The target was a MoaD/ThiS family protein from Candidatus Bathyarchaeota archaeon.

Target sequence: MMKITIKFYGIAYDKTGNREWRQELDEKTTIKLLLEKIVTKYPALGELVYGRDKKMLDYLAISINNRDILGLNGFNTVLHDGDMVFIMPPIGGG

Starting antibody Fv, numbered sequentially along each chain: VH: EVQLVQSGAEVKKPGESLNISCKASGYTFTDYLIAWVRQLPGKGLEWMGIIIPEDDFTRYSPSFQGQVTISADKSISTAYLQWRSLKASDSAVYYCARIDDDKSKMDLWGRGTLVTVSS VL: QSVLTQPPSVSGAPGQRVTISCAGSSSNVGAGSDFYWYQQLPGTAPKLLIYGNDKRPSGVPDRFSGSKSGTSASLAITGLQAEDEADYYCQSADSSLGANSVFGTGTKVTVL

Computed backbone of the complex, before any changes:
């Protein structure tokens, strides 16, 4: 089990009502699986994470330890113990 | 009045350290982000990075990662931009701007801090 | 690194319409992201002019309008006035580099 901290900013905070959510996850959990758990817990985020066709959107900026997942392995990026995942709208550009 | 007040102009030599400030007033500092933007003499605007003061979270443009440090002190509603060792190429105007967390727009700008680095 | 390309300058006579293009230099610049526009009068800080592609903050005249098409954006100024002489910058996120923000190269508007 890994200990992961998730933080929400902007509209992600507005939709969850929580600034921070701490989770224990199975080893080798990906961002994709984490997002599924987040939407299950906070259904109001579903419209920002998934399109009408149920495909994942790239609207929300998702960072692990100050690095955006698009500079890593995208939604397939594997989490590690102690990772801080930050979820926010695009900053300074939309 | 809602404003960002930046520290005054600086004249420095290469190798010196520098800390410039951006003090917020008239609004709740921790409800917004602060961005730093560089403008080289006669050039356009360059995004340097942001801080989310409530979470002490920073993100840098790749060009500025490792070159500067962005920080904030929530107790005095102030953001900072810091260099450990200035270069002549750091001579520029540095702006801070507030980012509205609802619409991600830079709706409030400081007047800028002129930094001149010369031998 | 991603660049938003703007014409270096545009000009028009008072009362005319000018447009400023903002084109992404890669397929991901501006893709899925909103565009913002800033006006910088000589010797002053930038001022937000357009957000969310086409929305004006309170106090910005309706002769300024923005639009987005694909990975590109445009700012139009109608009824051009002398006080519109300034530098104009577009801005968007670079989704290919982790929502890093980028400014356009800047456009000087000259009123003839």
């Amino acid at each position: 089990m890994m200990k992961i901290t998730i933080k929400f900013y902007g509209i992600a905070y507005d939709k969850t009502g929580n600034r921070e959510w701490r989770q224990e996850l199975d080893e080798k959990t990906t961002i994709k699986l984490l997002l599924e758990k987040i939407v299950t817990k906070y259904p109001a985020l579903g419209e920002l994470v998934y399109g009408r066709d149920k495909k994942m959107l790239d609207y929300l900026a998702i960072s692990i330890n100050n690095r955006d997942i698009l500079g890593l392995n995208g939604f397939n990026t594997v989490l590690h113990d102690g990772d801080m995942v930050f979820i926010m709208p695009p900053i300074g550009g939309g | 009045e809602v404003q960002l007040v930046q520290s005054g102009a600086e004249v420095k030599k290469p190798g010196e350290s520098l800390n410039i400030s951006c003090k917020a007033s008239g609004y709740t500092f921790t409800d917004y982000l602060i961005a730093w933007v560089r403008q080289l003499p006669g050039k356009g605007l360059e995004w340097m990075g942001i801080i989310i003061p409530e979470d002490d979270f920073t993100r840098y443009s790749p060009s500025f990662q490792g070159q500067v440090t962005i920080s904030a002190d929530k107790s005095i509603s102030t953001a900072y931009l810091q260099w450990r060792s200035l270069k002549a190429s750091d001579s520029a105007v540095y702006y801070c701007a507030r980012i509205d967390d609802d619409k991600s727009k830079m709706d409030l700008w400081g007047r800028g801090t002129l930094v001149t680095v010369s031998s | 690194q991603s660049v938003l390309t703007q014409p270096p300058s545009v000009s028009g006579a008072p009362g005319q319409r000018v447009t400023i293009s903002c084109a992404g230099s890669s397929s991901n610049v501006g893709a899925g992201s909103d565009f913002y526009w800033y006006q910088q009068l000589p010797g002053t800080a930038p001022k937000l002019l357009i957000y969310g592609n086409d929305k004006r903050p309170s106090g910005v005249p309706d002769r300024f309008s923005g639009s987005k098409s694909g990975t590109s954006a445009s700012l139009a100024i109608t009824g051009l006035q002398a006080e519109d002489e300034a530098d104009y910058y577009c801005q968007s996120a670079d989704s290919s580099l982790g929502a890093n923000s980028v400014f356009g190269t800047g456009t000087k508007v000259t009123v003839l």

Every structure and binding outcome here was computed, and none was measured.

## Variant 1: VH L33M, VH D55Q and VL D34N

With VH L33M, VH D55Q and VL D34N, the binder was predicted to bind less avidly than the starting design. No reliable pose emerged. VH L33 had only grazed target I91, and VL D34 had rested against target G94. VH D55, in CDR-H2, had packed against target K7 and F86 and formed a salt bridge with K7. Neutral glutamine cannot keep that charge pairing, a plausible cost, though the substitutions were not tested separately.

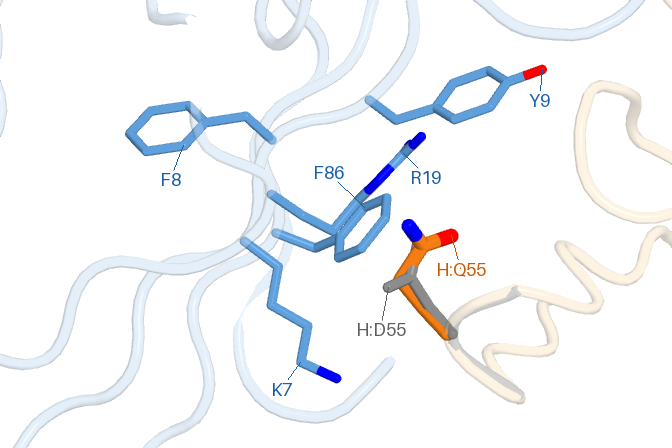
VH D55Q laid onto the earlier pose near target K7, Y9 and F86, with the old side chain in gray, the new one in orange and target residues in blue. In every panel, a dashed line is a polar contact in that particular model; only those that persist from model to model count as bonds in the text.

## Variant 2: VL G30R

VL G30R, in CDR-L1, had no net effect on modelled binding, and the lead was unchanged. The glycine had made no consistent contact. Arginine reached the target, forming a salt bridge with D58, hydrogen bonding to the Y59 backbone and packing against P90. The cost of ordering and desolvating a long, charged side chain may have cancelled those gains.

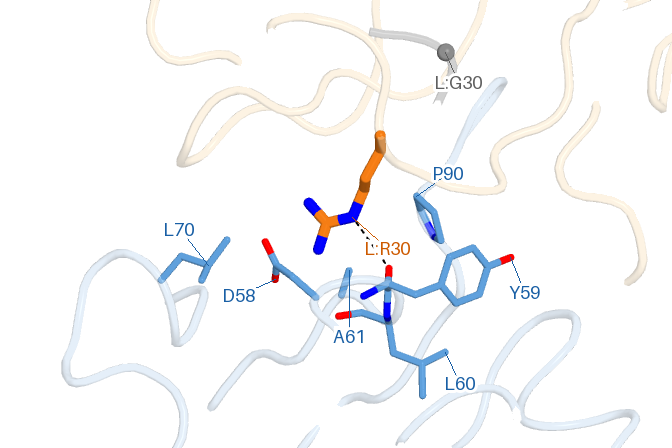
VL G30R near target D58, Y59 and P90, with the old binder laid onto the new pose.

## Variant 3: VH F57W

With VH F57W, predicted affinity fell. The CDR-H2 phenylalanine had lain across target S63, N66, F86 and M88, mostly strand residues. Tryptophan gave no dependable pose, so its larger ring may not have fitted this patch.

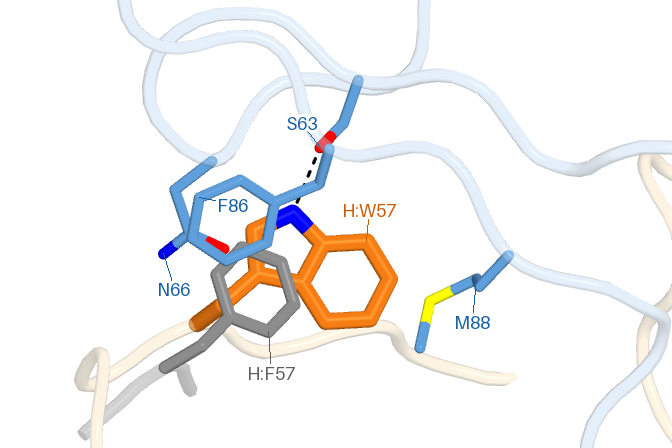
VH F57W with target S63, N66, F86 and M88.

## Variant 4: VH D101G

With VH D101G, computed binding came out weaker than for the current lead. The CDR-H3 aspartate had packed against target Y9, and the variant could not be placed with confidence. Glycine removes the side chain and loosens the backbone, either of which could have mattered.

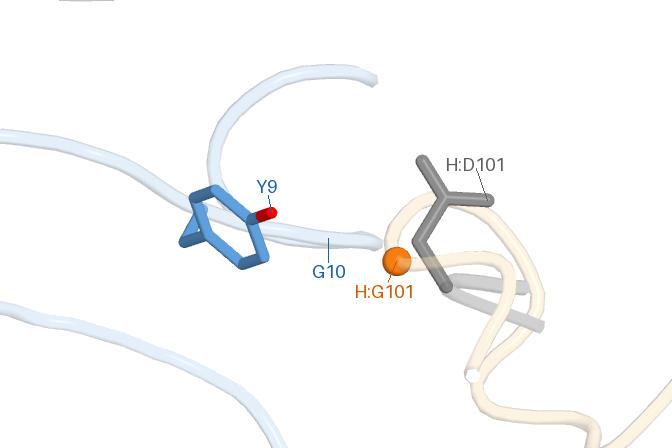
VH D101G beside target Y9 and G10.

## Variant 5: VL Y36G

Our model suggested that VL Y36G greatly enhanced recognition of the target, and this variant became the current lead. The CDR-L1 tyrosine had only brushed G93 and G94 in the target's C-terminal tail, and glycine just brushed G93.

The gains lay elsewhere. Backbone-to-backbone hydrogen bonds appeared from VL D34 and VL G52 to target G93, and from VL A99 to target I91, although VH F57 lost contact with target M88. A glycine-rich tail offers mainly backbone to grip, and removing the ring may have let it settle differently.

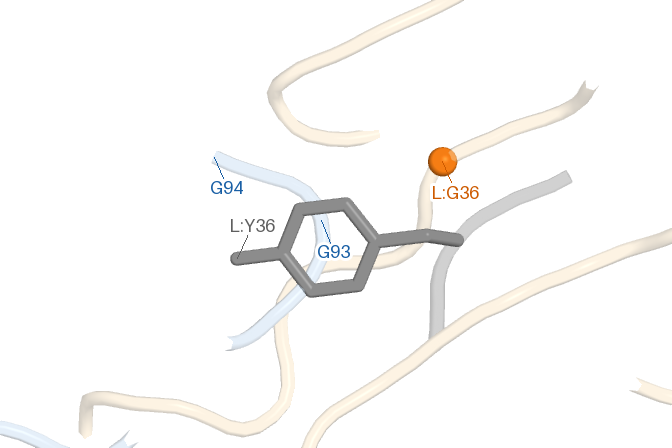
VL Y36G beside target G93 and G94.

## Variant 6: VH L33Y, VH D101E and VL G36Y

The combination of VH L33Y, VH D101E and VL G36Y was predicted to be highly favorable, and it became the current lead. In CDR-H1, VH L33 had skimmed target M88 and I91, whereas tyrosine packed against both and against Y9. VH D101 had no stable contact in the previous lead. Glutamate, one methylene longer, packed against target Y9 and G10, hydrogen bonded to the G10 backbone and formed a salt bridge with R19.

The restored VL Y36 packed against target G92. The backbone bonds to target G93 disappeared, and VL D34 left G94 and bonded to G92 instead. VH F57 regained target M88, and the VH T58 backbone bonded to target N66.

Because VL position 36 had reverted, glycine there was evidently not essential. The broad aromatic ring and longer acid probably suited the surface around target Y9, but their shares cannot be separated.

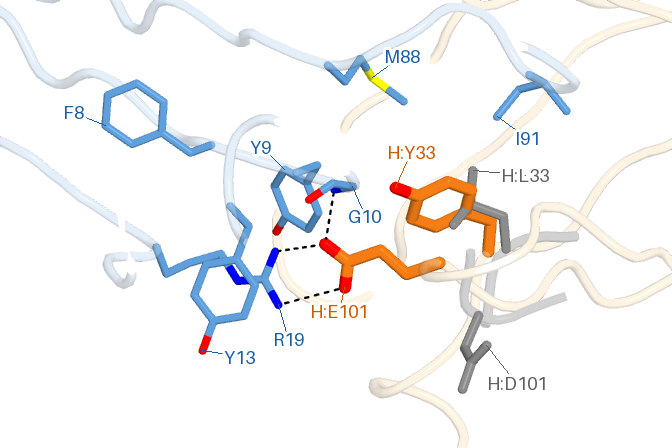
VH L33Y and VH D101E among target Y9, G10, R19, M88 and I91.

## Variant 7: VL S96M

The binder with VL S96M was expected to bind less avidly than the current lead. The CDR-L3 serine had barely reached target L70, and methionine found no lasting partner. So small a change in contacts does not explain the drop.

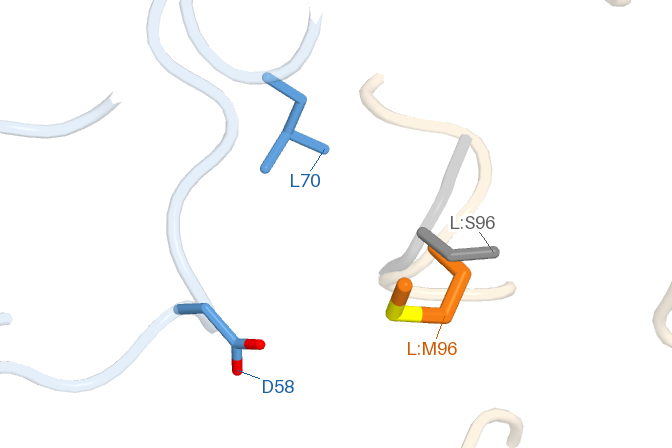
VL S96M near target D58 and L70.

## Variant 8: VH Y33F, VH I50V and VL D34E

Making VH Y33F, VH I50V and VL D34E impaired modelled binding. VH F33 kept target Y9 and I91 but lost M88, while VH V50 still packed against I91. VL E34 shifted its backbone bond from target G92 to G93 and touched G94.

In CDR-L3, VL A93 lost target G92, VL A99 lost M88, and VL S101 lost its hydrogen bond to the I91 backbone. Together, these conservative substitutions apparently loosened the hold on the tail.

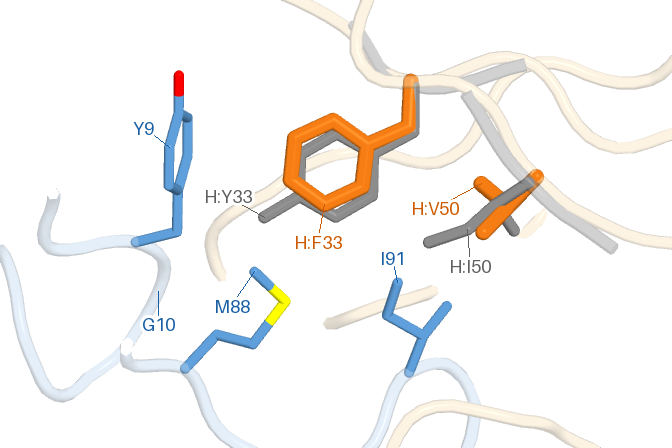
VH Y33F and VH I50V with target Y9, M88 and I91.

## Variant 9: VH D55Y

With VH D55Y, predicted affinity fell sharply. In the current lead, the aspartate packed against target K7, Y9 and F86, with a salt bridge to K7 and a hydrogen bond to Y9. Tyrosine, bulkier and uncharged, yielded no reliable pose. The site probably needed a compact acid.

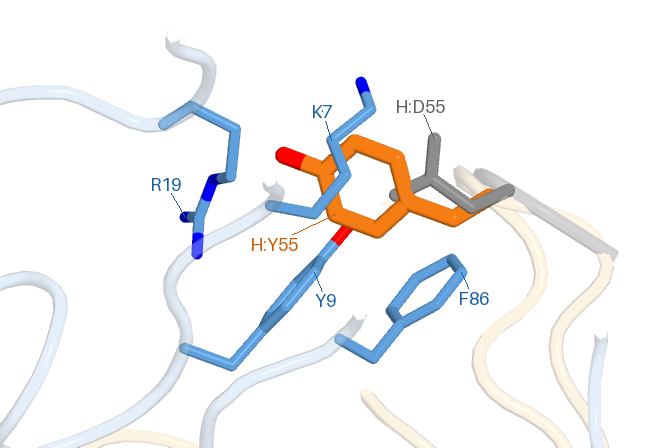
VH D55Y laid onto the earlier pose near target K7, Y9 and F86.

## Variant 10: VH T58K

With VH T58K, computed binding came out about equal to that of the current lead, which was retained. Both residues hydrogen bonded to target N66 through their own backbone, which probably explains why this CDR-H2 position tolerated a different side chain.

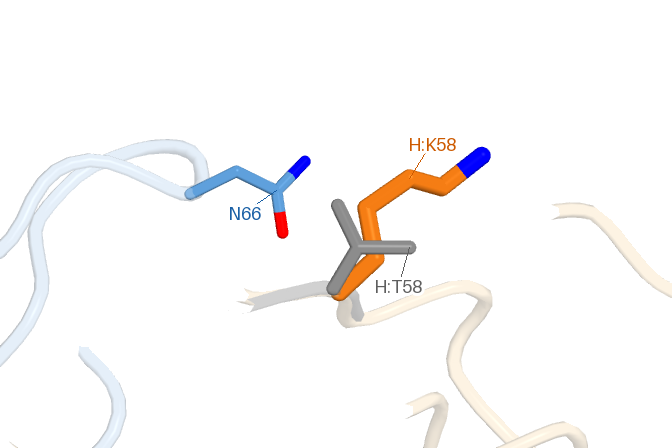
VH T58K beside target N66.

## Variant 11: VL A93T

Our model suggested that VL A93T severely hindered recognition. Threonine packed against target P90 and G92, just as alanine had. However, VH I52 lost target M88, VH I99 lost I91, and VL S101 no longer bonded to the I91 backbone. The branched side chain may have nudged the tail out of place, with effects on both antibody chains.

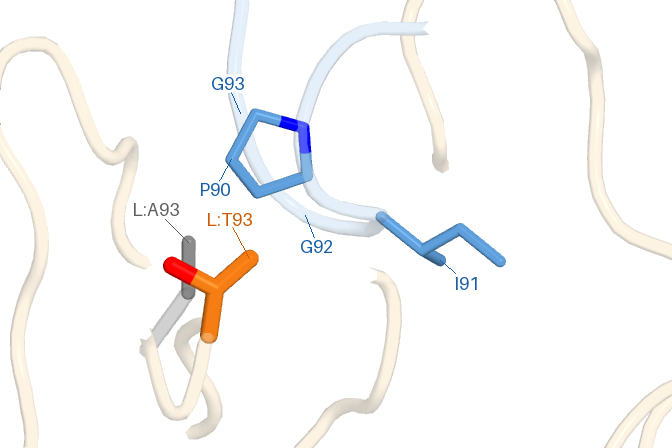
VL A93T against target P90, I91, G92 and G93.

## Variant 12: VH R59F

VH R59F was predicted to be unfavorable. The CDR-H2 arginine had hydrogen bonded to target S63 and formed a salt bridge with D68. Phenylalanine instead packed against target A61, S63 and M88, while VH I52 and VH F57 both lost M88. The ring seemed to compete for a surface already covered, at the price of the polar contacts.

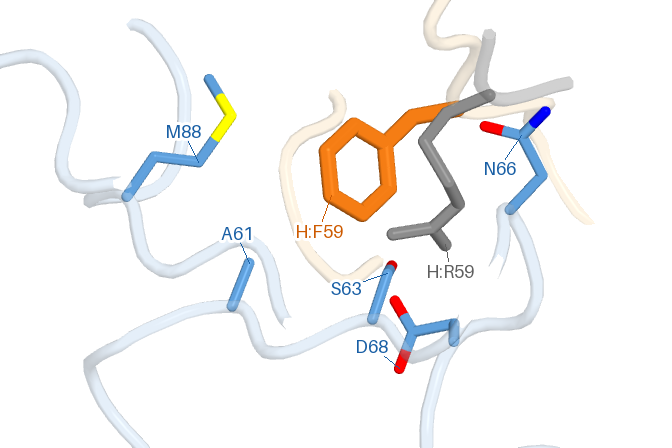
VH R59F among target A61, S63, D68 and M88.

## Variant 13: VH F57N, VH R59Y and VL S95N

With VH F57N, VH R59Y and VL S95N, the binder was expected to bind less avidly than the current lead. VH N57 hydrogen bonded to target S63 and kept F86, but gave up N66 and M88. VH Y59 kept the S63 hydrogen bond and reached M88, but lost the D68 salt bridge.

VL position 95 remained marginal, grazing target D58 and Y59 rather than D58 and L70, and VH Y33 lost target Y9. Reduced packing and the missing charge pair could both have contributed.

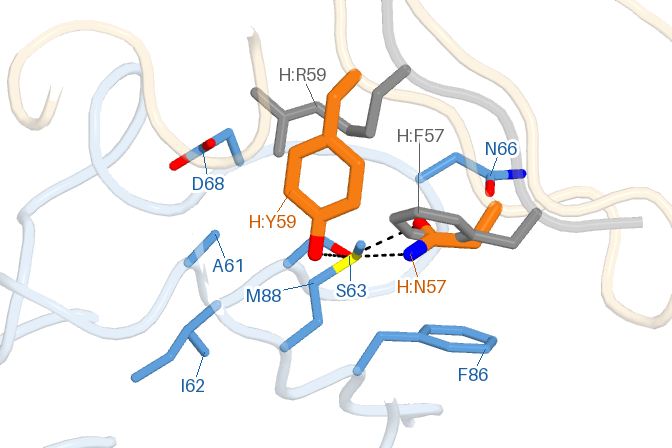
VH R59Y and VH F57N with target S63, N66, D68, F86 and M88.

## Variant 14: VH S104Y, VL G32Y and VL S96L

Introducing VH S104Y, VL G32Y and VL S96L greatly impaired modelled binding. Both tyrosines replaced residues that had hardly touched the tail. VH Y104 packed against target I91, while VL Y32 packed against target Y59, P90 and G93 and made a backbone bond to G92. VL L96 had no consistent contact.

The pose shifted, and although VL L97 gained target M88, VH Y33 lost M88 and I91, and VH I52 lost M88. The added bulk may have bought new contacts by displacing more valuable ones.

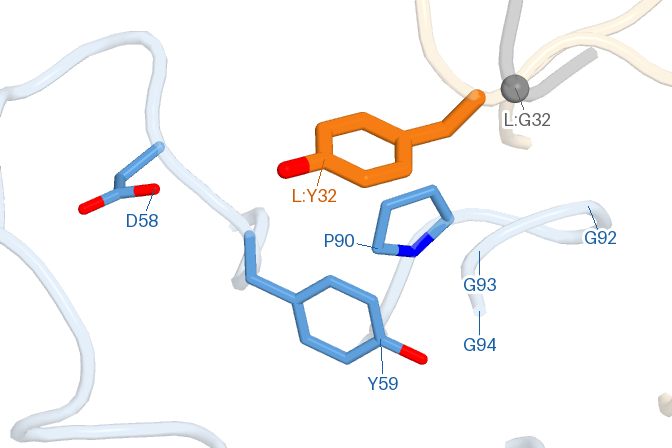
VL G32Y near target Y59, P90, G92 and G93, with the old binder laid onto the new pose.

## Variant 15: VH Y33K, VL Y36L and VL A93S

With VH Y33K, VL Y36L and VL A93S, predicted affinity fell steeply. No trustworthy pose remained to replace the packing of VH Y33 against target Y9, M88 and I91, VL Y36 against G92, and VL A93 against P90 and G92. Lysine seems a poor match for a largely nonpolar patch, but any of the substitutions could have been responsible.

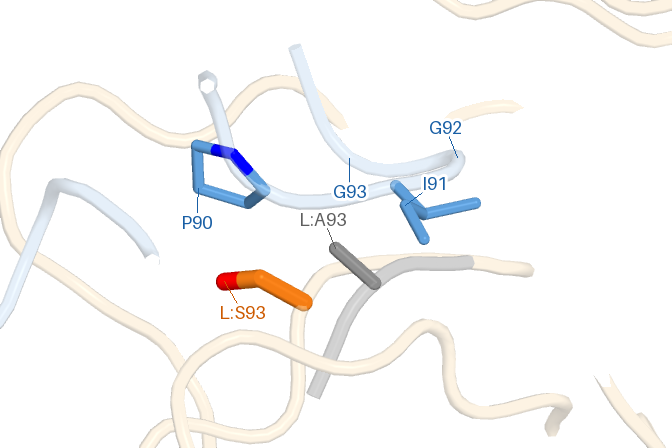
VL A93S with target P90, I91, G92 and G93.

## Variant 16: VH D55M

With VH D55M, computed binding came out far weaker than for the current lead. The pose became uncertain. Methionine is flexible but cannot reproduce the salt bridge to target K7 or the aspartate's hydrogen bond to Y9. Alongside the glutamine and tyrosine results, this suggested that the lost charge mattered, beyond any problem of bulk.

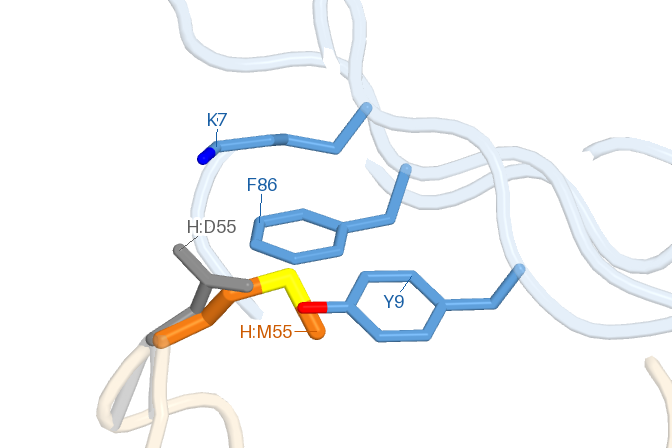
VH D55M laid onto the earlier pose near target K7, Y9 and F86.

## Variant 17: VH Y33L, VL S95Y and VL S96N

Our model suggested that VH Y33L, VL S95Y and VL S96N strongly hindered recognition. VL Y95 gained a hydrogen bond to the target D58 backbone and packing against P90, but neither VH L33 nor VL N96 held a steady contact. Framework residue VH W47 lost target I91, VH R59 lost its packing against D68, and VL D34 lost its bond to G92. Gains at the edge apparently could not offset losses at the center.

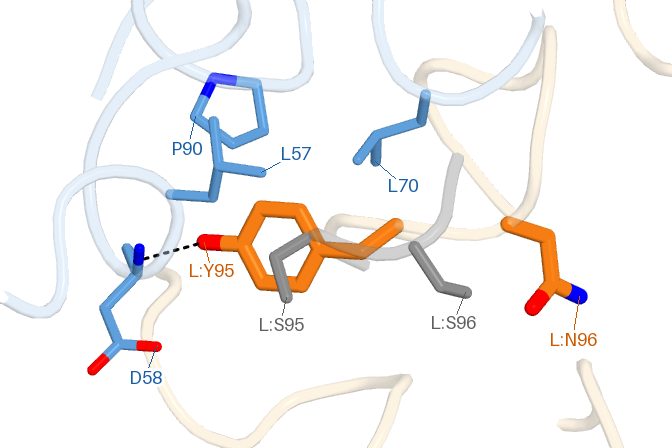
VL S95Y and VL S96N near target D58, L70 and P90.

## Variant 18: VH Y33L, VH I52V and VL A99M

Together, VH Y33L, VH I52V and VL A99M were predicted to be highly unfavorable. VH L33 only grazed target I91, and VH V52 kept Y9 but lost M88. VL M99 skimmed target A61, P90 and I91, without alanine's packing against M88 or its backbone bond to I91.

VH W47 also lost target I91, and the backbone bonds from VH T58 to N66 and VL D34 to G92 disappeared. All the substituted positions lost hold of M88, a plausible shared cause.

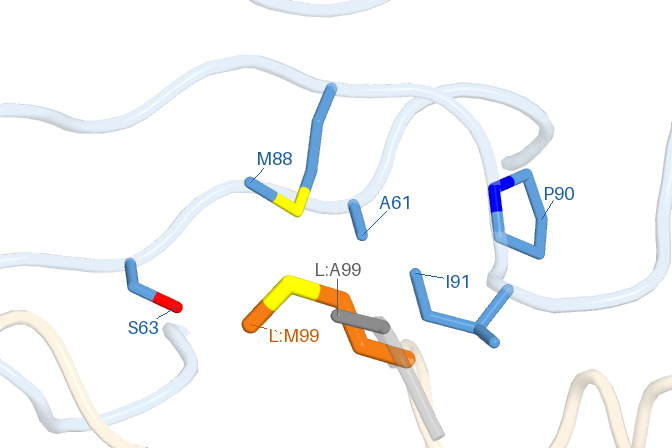
VL A99M with target A61, M88, P90 and I91.

## What the target wants

The best design was variant 6, which differed from the start only by VH L33Y and VH D101E. It had a confidently modelled interface and was predicted to bind far better than the starting design.

Final sequence: VH: EVQLVQSGAEVKKPGESLNISCKASGYTFTDYYIAWVRQLPGKGLEWMGIIIPEDDFTRYSPSFQGQVTISADKSISTAYLQWRSLKASDSAVYYCARIDEDKSKMDLWGRGTLVTVSS VL: QSVLTQPPSVSGAPGQRVTISCAGSSSNVGAGSDFYWYQQLPGTAPKLLIYGNDKRPSGVPDRFSGSKSGTSASLAITGLQAEDEADYYCQSADSSLGANSVFGTGTKVTVL

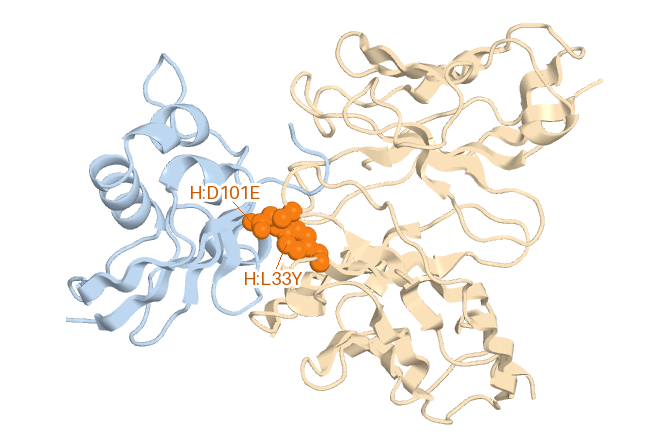
The whole final complex, with the target in pale blue, the binder in pale orange and side chains that differ from the start as orange spheres.

The predictions favor close hydrophobic packing on target Y9, F86, M88 and I91. VH Y33, I52 and F57 covered that surface, while VH W47, I50 and I99 gathered around target I91. Tyrosine looked best at VH position 33, though it was only ever changed alongside other residues, and phenylalanine beat tryptophan at VH position 57.

Around that core, they favor complementary charges: VH D55 for target K7, VH R59 for target D68, and VH E101 for target R19. The support was strongest for VH D55, while VH E101 was never tested alone. VH D102 remained near the like-charged target D14, an unexplored mismatch.

The target's tail appears to want backbone hydrogen bonds, supplied by VL D34, A99 and S101, with a small side chain at VL position 93 and probably at 99. The predictions argue against crowding that tail, trading the salt bridges of VH D55 or R59 for hydrophobic bulk, or adding peripheral contacts at the expense of target M88 and I91.